Researcher: The target is a glyoxalase-like domain protein from Streptomyces.

Target sequence: MTILKTYARLWADDLDRALPLLEQLTGEQPHLRVTFHAVGLGAIGDFLVIAGPAEERAKYSHASATVVVDDLDALQATLESADATINTPATDGPTGRFLYARHADGAGVEYVEWNAELVRRLIHA

Starting minibinder sequence: MNLWEKVLEVAFENYEEAIESFEKTGKLRVDFDEDDELDGVKSVELPFTKEEFLEYYEKKKAEQ

Backbone model:
Amino acid sequence: MTILKTYARLWADDLDRALPLLEQLTGEQPHLRVTFHAVGLGAIGDFLVIAGPAEERAKYSHASATVVVDDLDALQATLESADATINTPATDGPTGRFLYARHADGAGVEYVEWNAELVRRLIHA
Amino acid sequence: MNLWEKVLEVAFENYEEAIESFEKTGKLRVDFDEDDELDGVKSVELPFTKEEFLEYYEKKKAEQ
Repeated sequence: MTILKTYARLWADDLDRALPLLEQLTGEQPHLRVTFHAVGLGAIGDFLVIAGPAEERAKYSHASATVVVDDLDALQATLESADATINTPATDGPTGRFLYARHADGAGVEYVEWNAELVRRLIHA
Repeated sequence: MNLWEKVLEVAFENYEEAIESFEKTGKLRVDFDEDDELDGVKSVELPFTKEEFLEYYEKKKAEQ
């Protein structure tokens, strides 16, 4: 099991207003933008911006990071052996299978196994 | 079906709109109808070049 990419989550009111600073700081353009339910998601460098009305983006504030892994089942086994709680069981999502966990120390993290084409295009590009 | 495959499927079915997105934004942008939705995803922008997109389109046309 390998961690392929770690995104620090950021919350904002508006994706288009939040991105220019991150473009300047990283020297990159967003490599993924998605409108998902009532929020906009923008991946840029090692940041994942979750933008929208405060009550909508608050649904995601329990996790501070999104971590892309190559083997979600092996990752889950490691988490459980370290006394983490699986708050959201492995579920099919648009980028691949994901889960939400709370580590024994209280940290909340989304772990996701992206499909291979997304990994190739967006991480290893 | 994953996000990558769904975006291409919708873009191929709506070719003129996909080409317009390159002209307007320089990227591939796809808007999903309710019938096309992938679990709450309403739109996606991917950093395709127009040349890459056209290459996939021609390859798909040649298959089956």

Modeller: Every structure and effect discussed here is a computed prediction, and none comes from measurement.

Researcher: The first round is V41A. Val41, on the binder's second strand, rests against the target's Val34, Phe36 and Pro94. Should I prioritize this mutation when choosing which binders to make?

Modeller: Yes, prioritize it; predicted binding rises, and this becomes the running best. Ala41 touches only Pro94. The binder's Leu3 loses its backbone hydrogen bond to Pro94 but reaches the target's Leu118, while the binder's Asp39 gains the target's Asp92 and Gly93. A smaller side chain may let the surrounding parts settle more favorably.

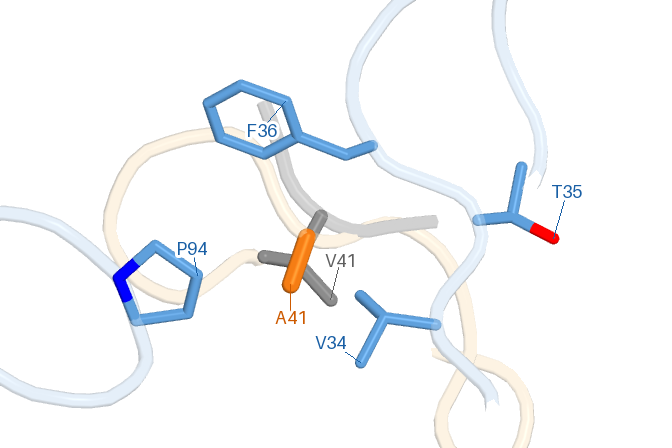
V41A beside target Val34, Thr35, Phe36 and Pro94, with the old side chain gray, the new one orange and target residues blue. The close-ups each come from a single predicted structure, whose polar contacts are dashed; the description keeps to bonds found in a majority of the models.

Researcher: On the same binder strand, Glu45 lies against the target's Arg33, making a backbone hydrogen bond and a salt bridge. Is binding lower or higher after E45P?

Modeller: Much lower, by prediction, so Glu45 stays. No reliable bound arrangement emerges. Proline lacks both the amide hydrogen used in strand pairing and a charge to complement arginine, and either loss could matter.

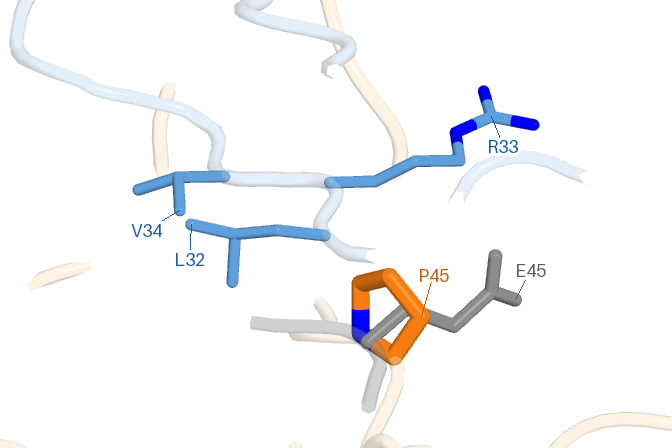
E45P laid onto the earlier design's pose, with target Leu32, Arg33 and Val34.

Researcher: The binder's neighboring Val44 touches the target's Val34. Can you tell me if V44F makes this a weaker binder?

Modeller: Yes, a far weaker one in the predictions, so valine is kept. Phe44 touches the target's Val34 and Pro94, and the binder's Phe48 gains the target's Arg121. However, the binder's Leu3 and Pro47 lose the target's Pro94 and Leu122, respectively. The large ring probably disturbs the fit elsewhere.

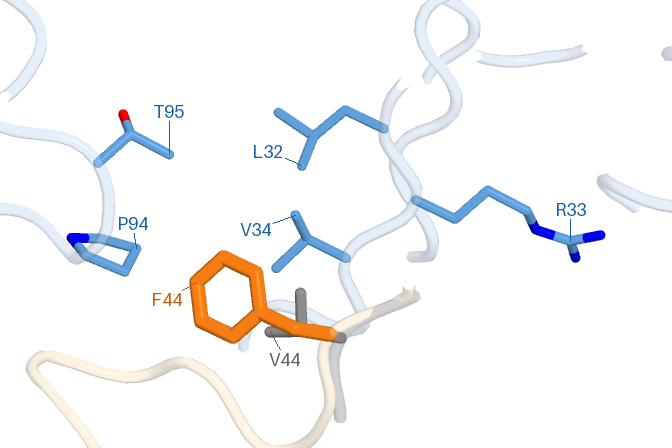
V44F with target Leu32, Arg33, Val34, Pro94 and Thr95.

Researcher: Back to the binder's Glu45, partner of the target's Arg33. True or false: E45R would boost affinity.

Modeller: False; predicted affinity drops steeply, and the running best is unchanged. The variant cannot be placed on the target with confidence. Arginine can still pair through its backbone, so repulsion from Arg33 is a plausible cause. Like proline, it also removes the complementary negative charge.

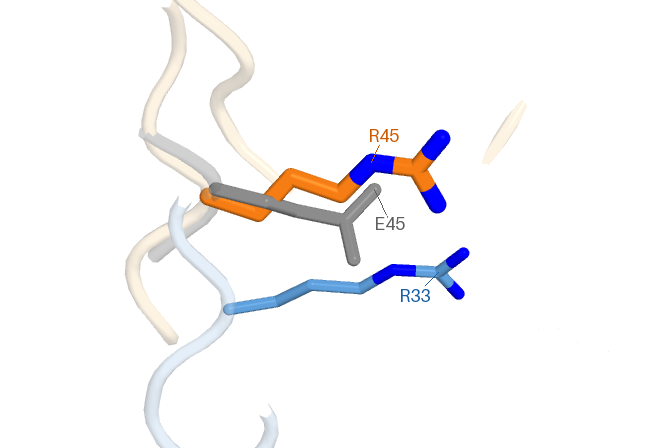
E45R with target Arg33.

Researcher: The binder's strand residue Ser43 pairs backbones with the target's Thr35 and makes a further hydrogen bond to it. Would S43Y help or hurt the interaction?

Modeller: It is predicted to hurt badly, so serine remains. There is no trustworthy pose from which to read contacts. Tyrosine has a hydroxyl too, but carries it at the end of a bulky ring, probably too far out to substitute for serine's.

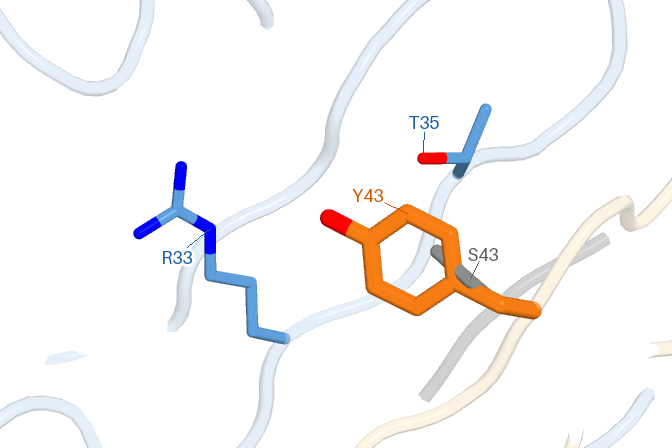
S43Y with target Arg33 and Thr35.

Researcher: S43D replaces that same serine, opposite the target's Thr35, with aspartate. Should I prioritize it?

Modeller: No, deprioritize it; computed binding falls sharply, and Ser43 stays. Again the binding arrangement is uncertain. Aspartate is much smaller than tyrosine, so bulk alone seems an insufficient explanation. Both results fit a preference for a short, neutral side chain that can donate a hydrogen bond.

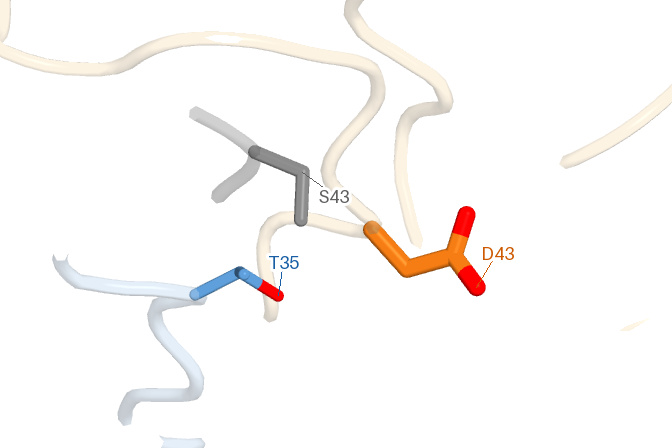
S43D laid onto the earlier design's pose, with target Thr35.

Researcher: Lys27, in a binder loop, hydrogen bonds to the backbone of the target's Pro30. Is binding lower or higher after K27W?

Modeller: Lower, as modelled, so lysine is retained. Trp27 lies against the target's Pro30 and His31, but the hydrogen bond is gone. The added packing apparently does not repay the loss of that polar contact.

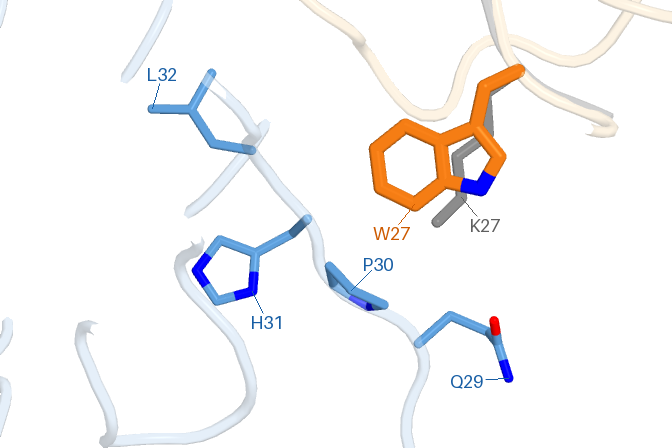
K27W with target Gln29, Pro30, His31 and Leu32.

Researcher: The binder's loop residue Asp39 sits against the target's Asp92, Gly93 and Pro94. I wonder whether D39L weakens binding.

Modeller: Yes, it is predicted to be weaker, and it is set aside. Leu39 touches the same residues, while the binder's Glu45 loses its salt bridge to the target's Arg33. That distant loss may contribute, but the local contacts do not explain the result.

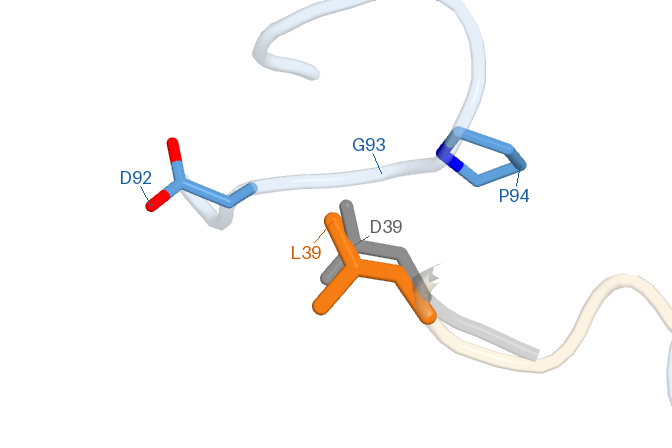
D39L with target Asp92, Gly93 and Pro94.

Researcher: In the same binder loop, Leu38 contacts the target's Pro94. True or false: L38F would boost affinity.

Modeller: True, predicted affinity goes up, and L38F joins V41A in the running best. Phe38 also contacts Pro94, with no new partners to account for the gain. Aromatic faces often stack well on proline rings, so the same contact may simply become a better one.

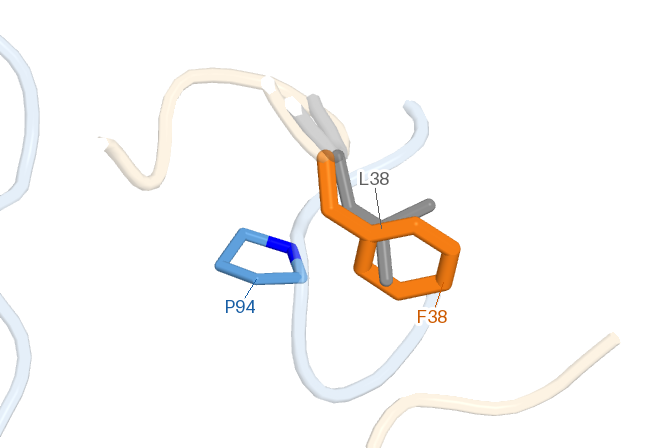
L38F with target Pro94.

Researcher: Leu3, in the binder's first helix, leans on the target's Leu118. Would L3F help or hurt?

Modeller: Hurt, and greatly, according to the prediction, so Leu3 stays. Phe3 keeps Leu118 and adds the target's Pro94 and Thr95, and the binder's Phe48 meets the target's Arg121. More contacts need not mean a better fit: the ring may wedge the helix into a less favorable position.

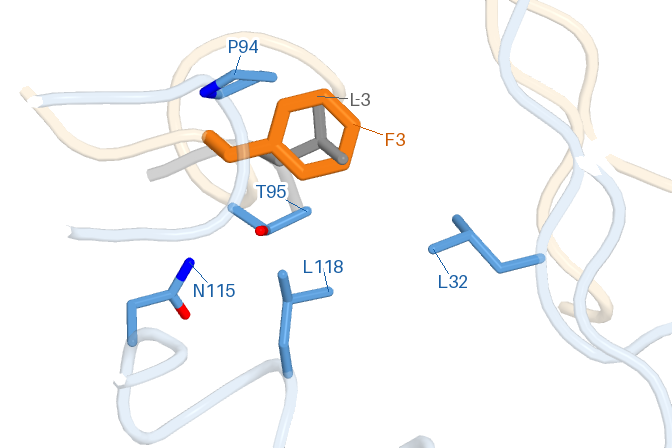
L3F with target Leu32, Pro94, Thr95, Asn115 and Leu118.

Researcher: On the binder's strand, Lys42 pairs backbones with the target's Thr35 and lies against both Thr35 and His37. Does K42T deserve priority?

Modeller: There is no particular reason to favor it; predicted binding is about the same, and the running best keeps lysine. Thr42 preserves the backbone bond but loses the packing, and the binder's Ser43 loses its additional hydrogen bond to Thr35. Backbone pairing seems to matter most at position 42. The result also suggests that serine's value at 43 goes beyond that extra bond.

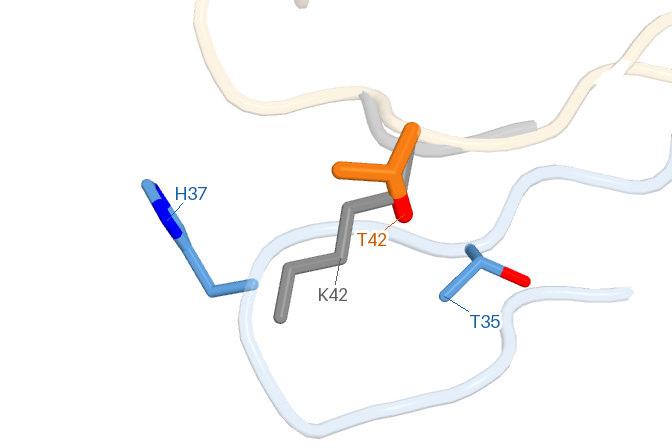
K42T with target Thr35 and His37.

Researcher: Phe48, in a binder loop, has no consistent contact with the target. Is binding lower or higher after F48Y?

Modeller: Predicted binding is far lower, so phenylalanine remains. Tyr48 makes no lasting target contact either, so the contacts offer no explanation. The added hydroxyl might upset the binder's own packing, but that is conjecture.

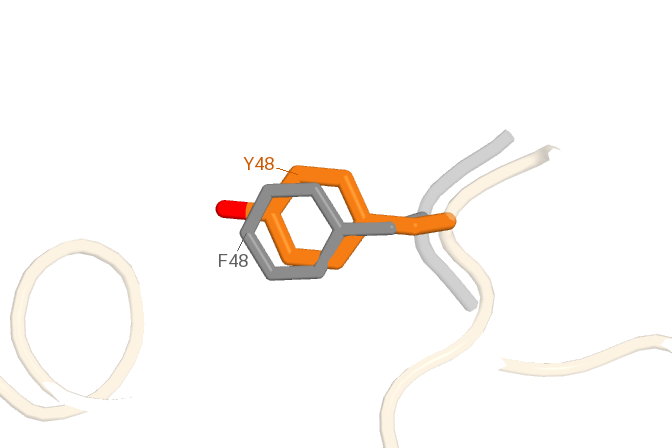
F48Y, with no target residue near enough to be drawn.

Researcher: This round returns to the binder's Asp39, against the target's Asp92, Gly93 and Pro94. Could you tell me if D39P gives a weaker binder?

Modeller: Yes, weaker as computed, so aspartate stays. Pro39 holds on to Asp92 alone, although the binder's Leu46 gains the target's Leu122. Proline may constrain the loop unfavorably. Since leucine also falls short, aspartate's polarity or backbone preferences may suit this turn.

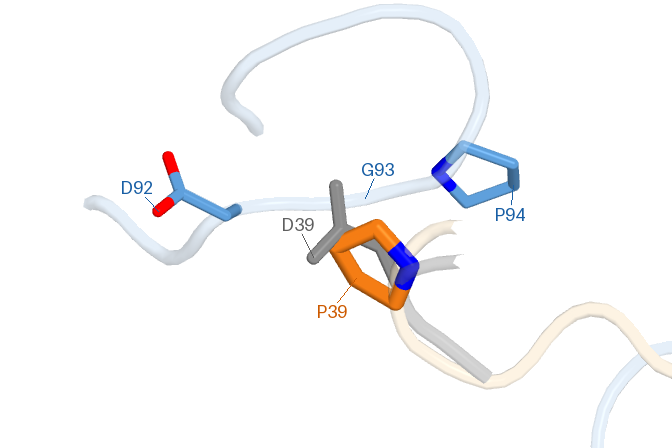
D39P with target Asp92, Gly93 and Pro94.

Researcher: The binder's Ala41 touches the target's Pro94, now with Phe38 nearby in the binder. True or false: A41V would boost affinity in this setting.

Modeller: False; modelled affinity goes down a long way, and alanine is kept. Val41 touches the target's Val34, Phe36 and Pro94 again, and the binder's Leu3 recovers its backbone bond to Pro94. But Leu3 leaves the target's Leu118, and the binder's Asp39 leaves the target's Asp92 and Gly93. This mirrors the first round, supporting the idea that a small residue here lets other parts fit.

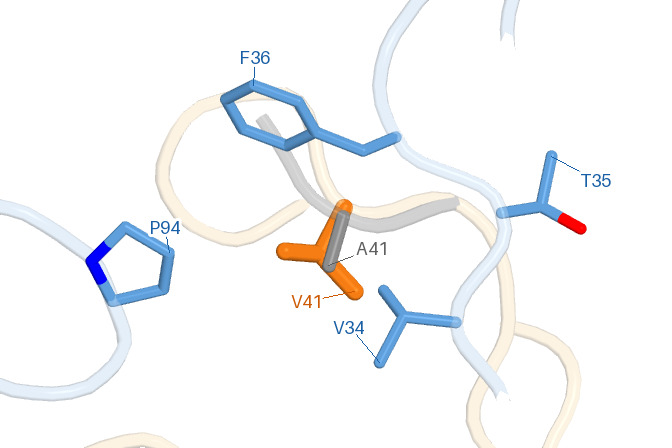
A41V with target Val34, Thr35, Phe36 and Pro94.

Researcher: K27I replaces the binder's loop lysine that hydrogen bonds to the backbone of the target's Pro30. Would it help or hurt?

Modeller: It is expected to hurt severely, so Lys27 stays. Ile27 has no stable contact with the target, though the binder's Tyr56 gains a hydrogen bond to the target's Arg121. Neither isoleucine nor tryptophan reproduces the bond to Pro30, which suggests that lysine's long, flexible reach and donor tip are useful.

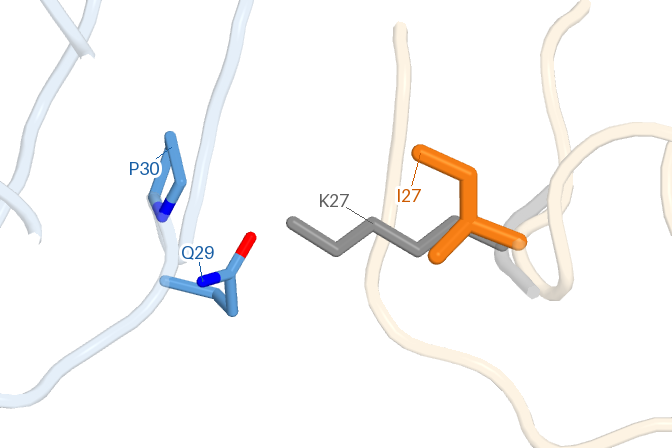
K27I with target Gln29 and Pro30.

Researcher: Asn2, just before the binder's first helix, touches the target's Asn115. Should N2T be a priority?

Modeller: No, deprioritize it; predicted binding falls, and asparagine remains. Thr2 still touches Asn115, so the contacts leave the decline unexplained.

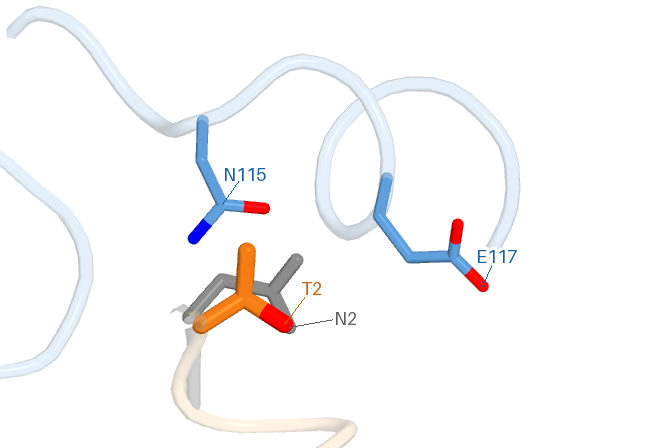
N2T with target Asn115 and Glu117.

Researcher: S43D comes up again, now in the binder carrying Phe38. Ser43 still has its backbone pairing and extra hydrogen bond with the target's Thr35. Is binding lower or higher after the mutation?

Modeller: Far lower in the prediction, so serine stays. As before, no dependable bound arrangement appears. Aspartate seems poorly suited to this strand position whether the binder has leucine or phenylalanine at 38.

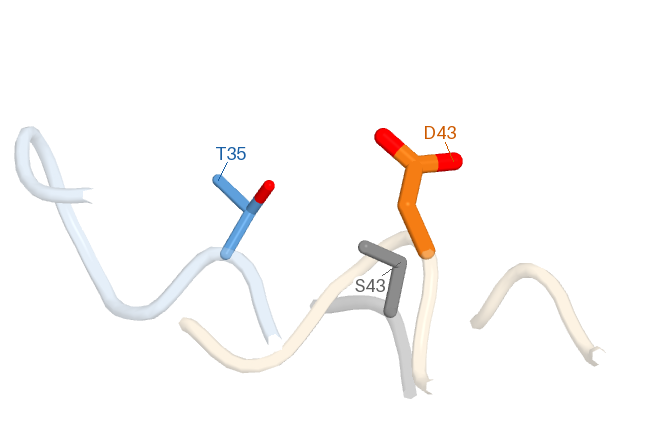
S43D with target Thr35.

Researcher: Which design is best overall?

Modeller: The one carrying V41A/L38F. It is predicted to bind far better than the starting design, and its interface is modelled with confidence.

Final sequence: MNLWEKVLEVAFENYEEAIESFEKTGKLRVDFDEDDEFDGAKSVELPFTKEEFLEYYEKKKAEQ

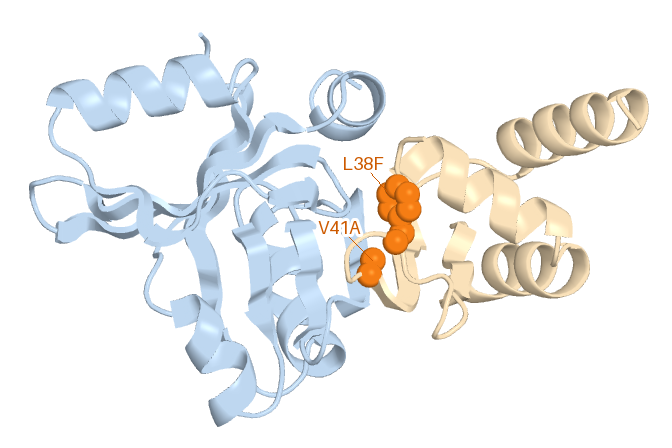
The whole final complex, with the target pale blue, the binder pale orange and the V41A/L38F side chains as orange spheres.

Researcher: What does this target want from a binder?

Modeller: The predictions favor a binder strand paired along the target's Arg33 to His37, through backbone hydrogen bonds from Gly40, Lys42, Ser43 and Glu45. On that binder strand they prefer small alanine at 41, short, neutral serine at 43, compact valine at 44, and negatively charged glutamate at 45, facing Arg33. Position 42 tolerates threonine as well as lysine.

Around the target's Pro94, they favor an aromatic ring at binder position 38 and aspartate at 39. The binder's Leu3, Trp4, Pro47 and Glu52 cover the target's helix from Glu117 to Leu122, with Glu52 forming a salt bridge to Arg121, although only Leu3 among these is probed by mutation. Elsewhere in the binder, they favor keeping Lys27 for the backbone of the target's Pro30, along with Asn2 and Phe48, whose value the contacts do not explain.

The predictions argue against extra bulk at binder positions 3, 41 and 44, tyrosine or aspartate at 43, proline or arginine at 45, and the hydrophobic replacements tried at 27 and 39. They favor side chains that preserve the fit of the whole interface, even where a larger one would touch more of the target.